Client: My target is a bacteriocin from Hyphomicrobiales. The site mixes aromatic and aliphatic side chains with acids, lysines and loop backbone, so a binder has to cover greasy surface without stranding polar groups.
The target sequence: MRNLKSQLQLLALTSLATLTGSFYALADPANLTADEINDMMSGNSIHGFFPDGVTEYKQNNHADGFAVVVVKGDKIRNIPWEAVEINGTGQYCEDWSGDGWGKLCFTVTRENPAKPIFTNAKGKANAQNWSEGFVDLNFAD
The starting minibinder: MNEELLEKVVKEVIEVAKEEYGLKVKSINIVKLGGRLHFVVKDEDDENYLVTLENSKIYAEIKDEDLSVEVEVE

The predicted pose of the binder on its target:
């Protein structure tokens, strides 16, 4: 008897879930917490482009709070990074002050685990390629 | 960079920052990275943003410039 009721309740929940599909997508917000961002980045790598779509880079994020960053055709850099809560939202921040840029911060969404999206406070979103572990930082082409 | 080219760059960055990013530009930092100029705009809230001059012909004029400068916009 209990199994039959559970099956009927599951069917009703399935129908309710389809009716609230847009709410489910909105209720599963993409913004990662600071802890989730730290877990994603620590000991892992990003390969992608700056917002100009032309300047290619690779980076390995060390758990000690530094990213080893190589921009194609440029020098190797050690860039401080952190994951912090800002106004109740997890943000990924990099401190480019050594290049005169100051700190750049992004909210992070990760619906595709291999393609996290970094979004600045003005809504400009850039997807980057994520890999577990460190990658070769050379551009051998 | 001569002053005329710098004025063109600053004007275009301000326009793009306003139209594409909704920013009121407080300052612009211009840095060469990977052989291209990159523009970091600081807004009225002291937040930093990378701003791209997409499809701008001005990149052809500035490609040979070795520039690292901060410009106050007030």
């Amino acid at each position: 008897m209990r199994n039959l009721k559970s099956q009927l309740q599951l069917l009703a929940l399935t129908s309710l879930a389809t009716l609230t599909g847009s709410f489910y997508a909105l209720a599963d917000p993409a913004n990662l917490t600071a802890d989730e961002i730290n877990d994603m980045m620590s000991g892992n790598s990003i390969h992608g482009f700056f917002p100009d779509g032309v300047t290619e880079y690779k980076q390995n994020n060390h758990a000690d709070g530094f990213a080893v960053v190589v921009v194609k055709g440029d020098k190797i850099r050690n860039i401080p990074w952190e994951a912090v809560e800002i106004n109740g939202t997890g943000q990924y921040c990099e401190d480019w002050s050594g290049d005169g840029w100051g700190k750049l911060c992004f909210t992070v969404t990760r619906e595709n685990p291999a393609k996290p999206i970094f979004t600045n406070a003005k809504g400009k979103a850039n997807a980057q390629n994520w890999s577990e572990g460190f990658v070769d930082l050379n551009f051998a082409d | 960079m001569n002053e005329e080219l710098l004025e063109k760059v600053v004007k275009e960055v301000i326009e793009v920052a306003k139209e594409e990013y909704g920013l009121k530009v407080k300052s612009i930092n211009i840095v060469k990275l990977g052989g291209r100029l990159h523009f970091v705009v600081k807004d009225e809230d002291d937040e930093n943003y990378l701003v791209t001059l997409e499809n701008s012909k001005i990149y052809a004029e500035i490609k040979d410039e070795d520039l690292s400068v901060e410009v106050e916009v007030e």

Consultant: All the structures and outcomes here are computed predictions, and none comes from an assay. At the outset, the binder's strands lay L33, H38 and L50 against the target's F50 and W101, with V31 and V40 also touching W101. Polar contacts surround that patch, while the binder's first helix and the following loop reach the target's K122 and K124. Each round is compared with the parent, the best design so far.

Client: Would L23F+N29Q+R36K tighten or loosen the grip on the target?

Consultant: Loosen it, by prediction. On the binder's first strand, Q29 still touches the target's G100 but loses the backbone hydrogen bond N29 makes. On the second, K36 keeps the target's V54 but drops the salt bridge to D52. Loop residue 23 stays against K122, which gains a salt bridge from the binder's D43. The lost polar bonds may outweigh that gain, but the mutations can't be separated.

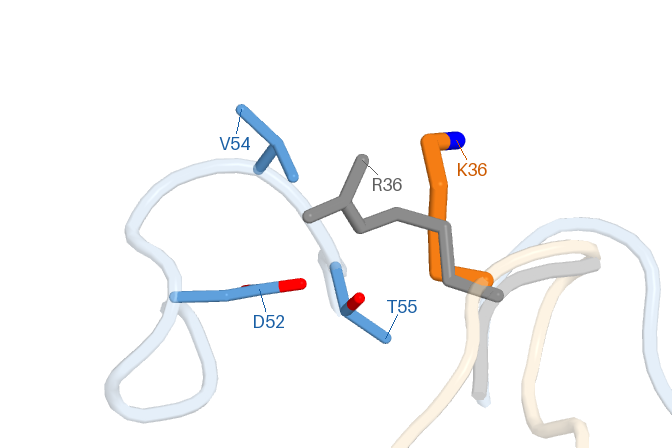
R36K beside the target's D52, V54 and T55, with the old side chain gray, the new one orange and target residues blue. Here and below, any dashes link polar atoms that lie close in one sampled model; the text follows the consensus of the predictions, so the two can differ.

Client: Is the effect of L33I+L50M+E54K on affinity positive, negative, or null?

Consultant: Positive, as modelled, so this becomes the parent. On the first strand, I33 keeps leucine's contacts with the target's F50, V71 and W101 and adds R77 and D99. M50, on the third strand, holds F50, P51 and W101 but gives up L104. The binder's K54 has no steady partner, and its R36 loses the salt bridge. Isoleucine branches nearer the backbone and may fit this spot better, though it arrives in company.

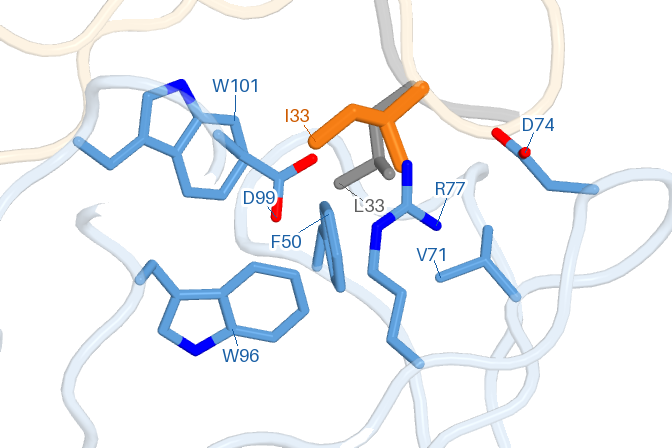
L33I among the target's F50, V71, R77, D99 and W101.

Client: Is I33V+H38F an upgrade?

Consultant: No, a predicted downgrade. Valine is a carbon shorter and no longer reaches the target's R77 or D99. On the second strand, F38 keeps histidine's neighbors and adds the target's D52, but its ring cannot make the hydrogen bond to T55. Either loss could be responsible.

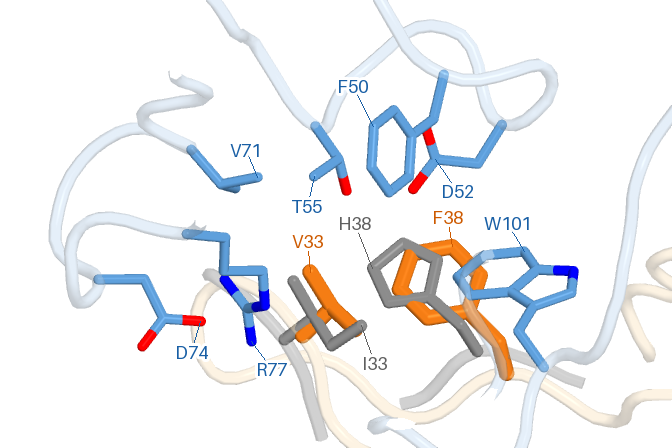
I33V+H38F with the target's F50, D52, T55, V71, R77 and W101.

Client: Does I33L+V40L reduce binding to the target?

Consultant: Yes, it is computed to reduce it. Restoring leucine at 33 also forfeits the target's R77 and D99, while L40 on the second strand touches W101 just as valine does. Leucine and isoleucine are the same size, so this hints that shape matters at 33.

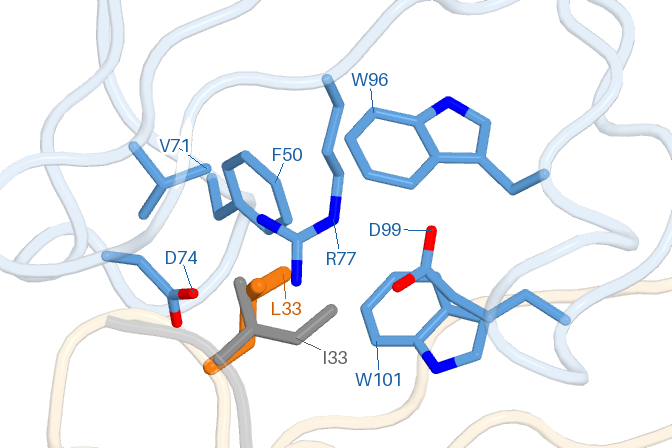
I33L near the target's F50, V71, R77, D99 and W101.

Client: Would L23F+Y49W tighten or loosen the grip?

Consultant: Loosen it a great deal, the prediction says. F23 stays against the target's K122, and W49 on the third strand adds A121 to tyrosine's N120 and K122. The binder's R36 regains its salt bridge, while I33 loses R77. Those shifts don't explain so large a drop.

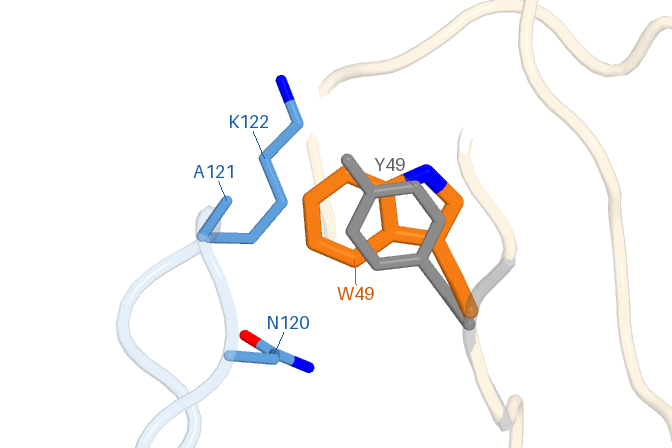
Y49W beside the target's N120, A121 and K122.

Client: Is the effect of G34N+M50V positive, negative, or null?

Consultant: Strongly negative in the prediction, with no reliable placement of the binder. In the parent, G34 sits in a loop and hydrogen-bonds through its backbone to the target's D74, while M50 lies across F50, P51 and W101. Asparagine may strain that turn, and valine may be too short for the patch. I keep the parent.

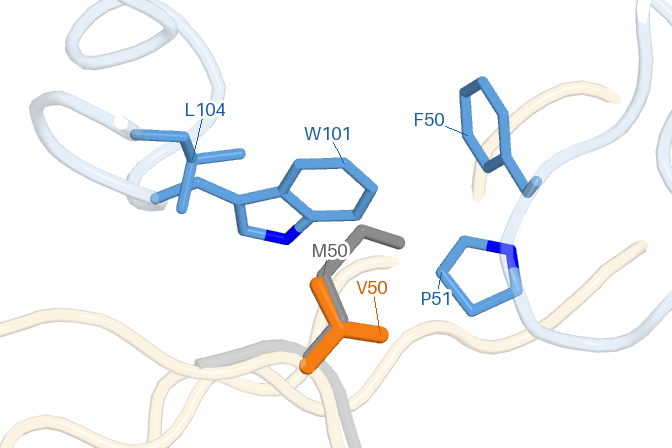
M50V laid onto the earlier design's pose, with the target's F50, P51, W101 and L104.

Client: Is Y21W+G34N+T52Y an upgrade?

Consultant: No, a steep predicted downgrade, and the complex is too uncertain to read. The parent's helix residue Y21 rests against the target's K122 and K124, and its loop residue T52 against D52. Both get bulkier, and G34 is replaced again, so crowding is plausible at several places.

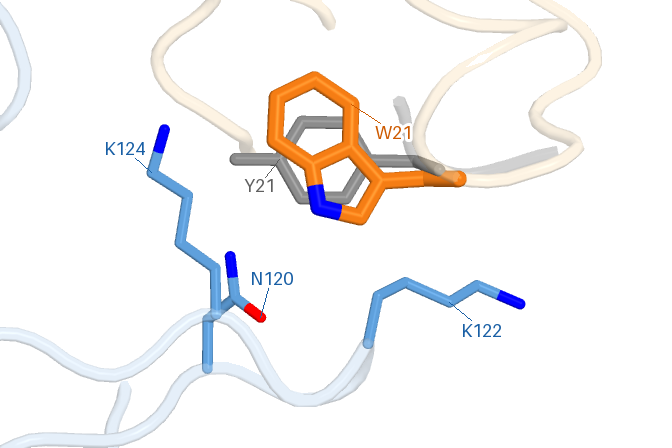
Y21W near the target's N120, K122 and K124.

Client: Does G34Q+T52V reduce binding?

Consultant: Yes, predicted binding falls sharply. Q34 trades glycine's bond to the target's D74 for one to the backbone of K72, and the neighboring I33 loses R77 and D99. The binder's V52 adds P51 to its D52 contact and R36 recovers its salt bridge, without rescuing the design. I suspect a side chain at 34 disturbs how the turn sits.

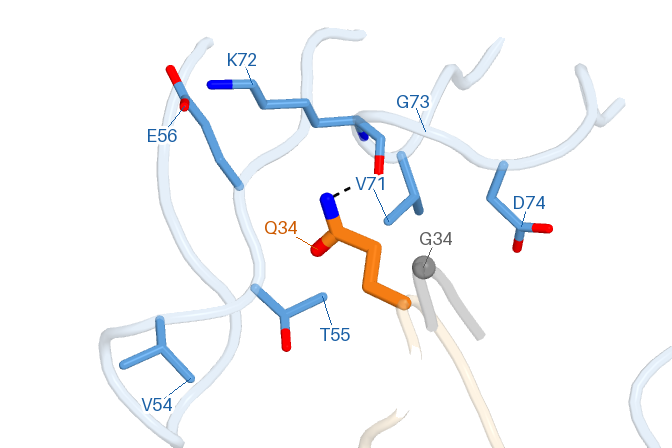
G34Q with the target's V71, K72, G73 and D74.

Client: Would L23V+G34N tighten or loosen the grip?

Consultant: Loosen it severely, as modelled. V23 still touches the target's K122. N34 bonds to the K72 backbone and touches G73, giving up glycine's bond to D74, while I33 shifts from R77 and D99 toward D74. That resembles the glutamine variant and supports the idea that this turn needs glycine's small size or backbone freedom.

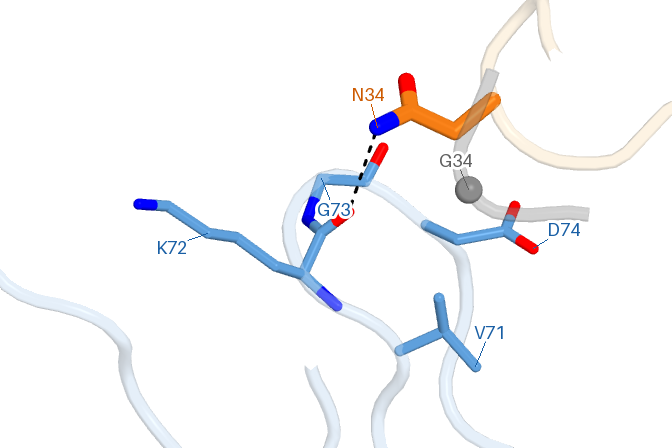
G34N with the target's V71, K72, G73 and D74.

Client: Is the effect of E20R+K32R+G35K positive, negative, or null?

Consultant: Heavily negative, by prediction, and no dependable binding mode emerges. In the parent, helix residue E20 only grazes the target's K124, and K32 and G35 only graze D74. Such light contacts explain little. Arginine near a lysine could be repelled, or the turn may need G35 too.

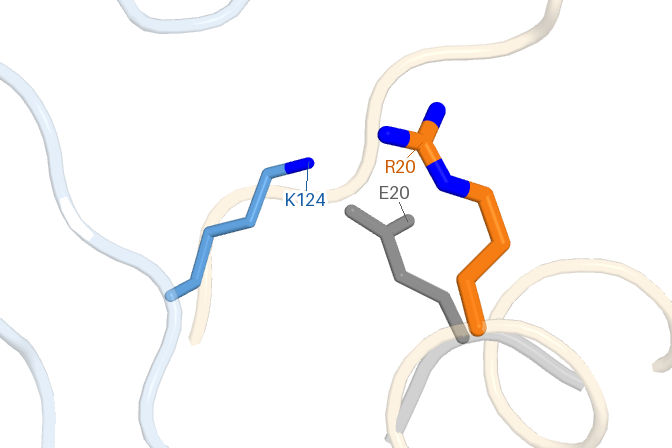
E20R next to the target's K124.

Client: Is R36I+Y49K an upgrade?

Consultant: No, a major computed downgrade, with the binder's position unresolved. The parent's R36 lies against the target's V54, near acidic D52, and isoleucine removes its charge and reach. K49 swaps a ring that touches N120 and K122 for a positive charge, which K122 might repel.

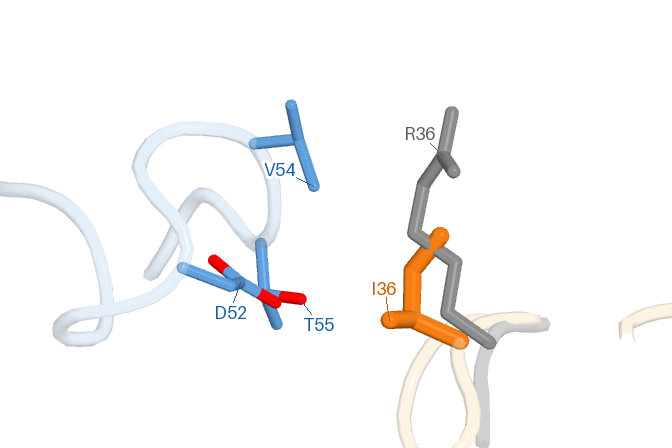
R36I beside the target's D52, V54 and T55.

Client: Does V31S+E70K reduce binding?

Consultant: No, it is predicted to increase it, and this is the new parent. On the first strand, V31 only touches the target's W101, whereas S31 also hydrogen-bonds to it. Tryptophan's ring has an NH that a small hydroxyl can satisfy. The binder's N29 now touches W101 too, and R36 regains the D52 salt bridge. K70, on the fourth strand, has no steady partner, so serine is the likelier cause, though a charge effect is possible.

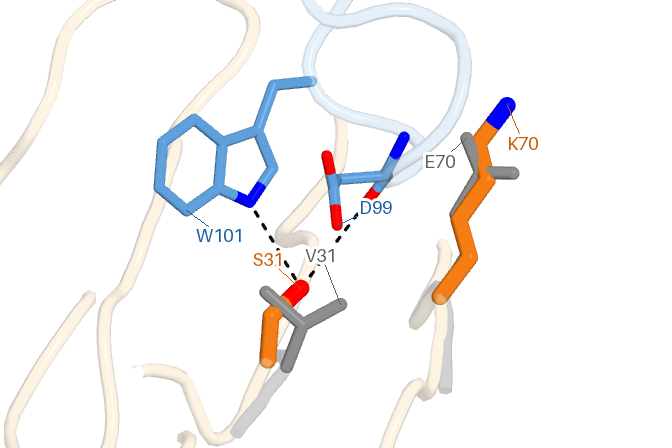
V31S+E70K, with the target's D99 and W101.

Client: Would N48L+M50L tighten or loosen the grip?

Consultant: Loosen it drastically, in a prediction that gives no trustworthy complex. The parent's N48, on the third strand, hydrogen-bonds to the backbone of the target's K103, which a leucine side chain cannot do. The starting design accommodates L50 against F50, P51 and W101, so I suspect position 48 more.

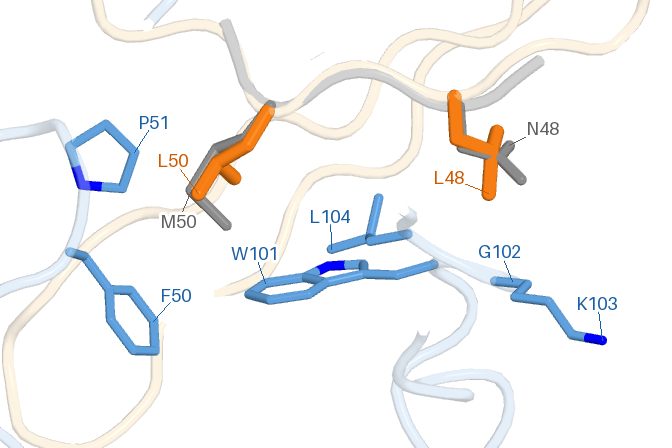
N48L+M50L laid onto the earlier design's pose, with the target's F50, P51, W101, K103 and L104.

Client: Is the effect of R36K+T52V positive, negative, or null?

Consultant: Positive, as computed, and both are carried forward. The binder's V52 replaces threonine's hydroxyl with a methyl and touches the target's P51 as well as D52, plausibly extending the nonpolar patch. K36 keeps V54 but loses the salt bridge, so that bridge looks dispensable. Each mutation also appears in an earlier losing set, whose other members may be to blame.

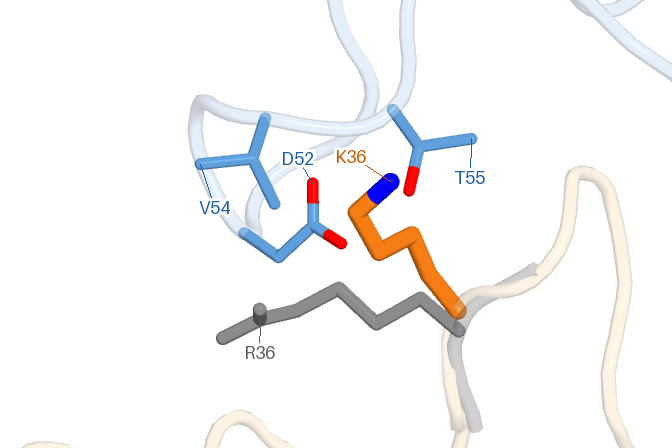
R36K with the target's D52, V54 and T55.

Client: Is L23F+G34H+N48D an upgrade?

Consultant: No, a large predicted downgrade, with no convincing arrangement of the chains. F23 enlarges the residue against the target's K122, and H34 puts a ring in the turn that bonds to D74. D48 lacks the amide NH with which asparagine probably bonds to the K103 backbone. Any of them could contribute.

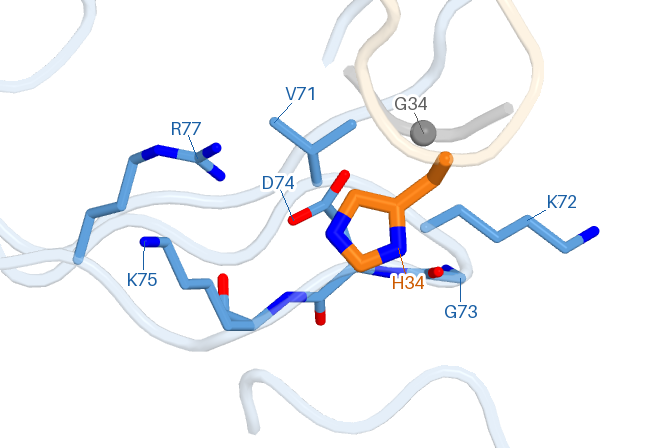
G34H laid onto the earlier design's pose, near the target's K72, G73 and D74.

Client: Does N29K+S31V reduce binding?

Consultant: Yes, greatly, in the prediction. The parent's N29 hydrogen-bonds to the target's G100 backbone and W101, and S31 bonds to W101. K29 and V31 stay in contact but make none of those bonds. Gains elsewhere, including a salt bridge from the binder's K36 to D52, don't compensate. This edge of W101 seems to want small polar partners.

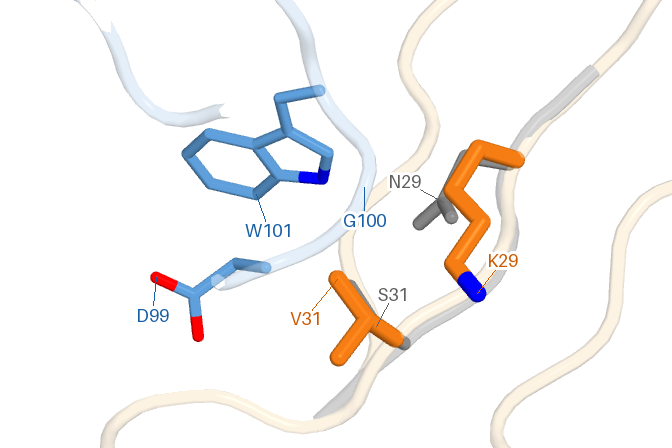
N29K+S31V beside the target's D99, G100 and W101.

Client: Would I33L+Y49D tighten or loosen the grip?

Consultant: Loosen it markedly, as modelled, leaving no credible pose to inspect. The parent's I33 touches the target's V71, R77, D99 and W101, and leucine has shown a narrower reach. D49 offers K122 an opposite charge but removes the ring that lies against it, so charge alone may be a poor substitute.

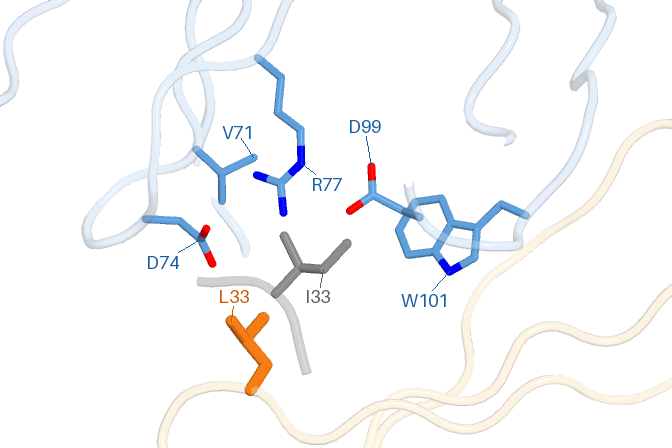
I33L laid onto the earlier design's pose, with the target's V71, R77, D99 and W101.

Client: Which design comes out best overall?

Consultant: The parent carrying V31S+L33I+R36K+L50M+T52V+E54K+E70K. It is predicted to bind far better than the start, with a confidently modelled interface.
Its sequence: MNEELLEKVVKEVIEVAKEEYGLKVKSINISKIGGKLHFVVKDEDDENYMVVLKNSKIYAEIKDEDLSVKVEVE

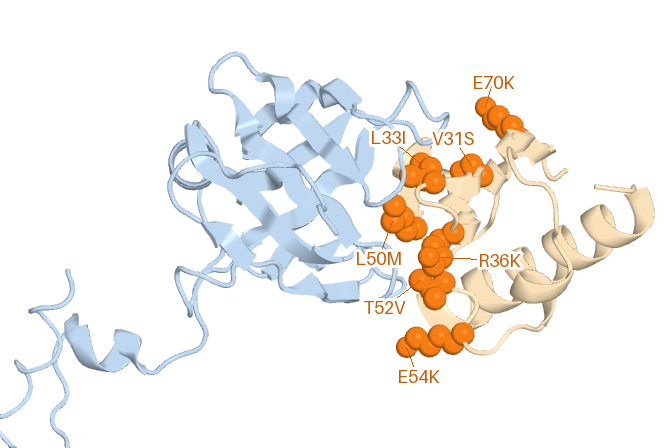
The final complex, target pale blue and binder pale orange, with side chains that differ from the start as orange spheres.

Client: What does this target want from a binder?

Consultant: The predictions favor covering the target's F50, P51 and W101 while satisfying the polar groups around them. On the binder, that means isoleucine at 33, reaching V71, R77 and D99, with methionine at 50 and valines at 40 and 52. They also favor well-placed hydrogen-bonding side chains: N29 and S31 at W101, H38 at T55, and N48 at the K103 backbone. Position 36 appears content with a long basic side chain against V54, with or without a salt bridge.

They disfavor any tested replacement of the binder's G34, whose backbone meets D74, or of L23 and Y49, which lie against K122. Avoid trading the polar side chains for greasy ones or adding bulk merely for contact. Since every mutation comes with others, these preferences remain inferences.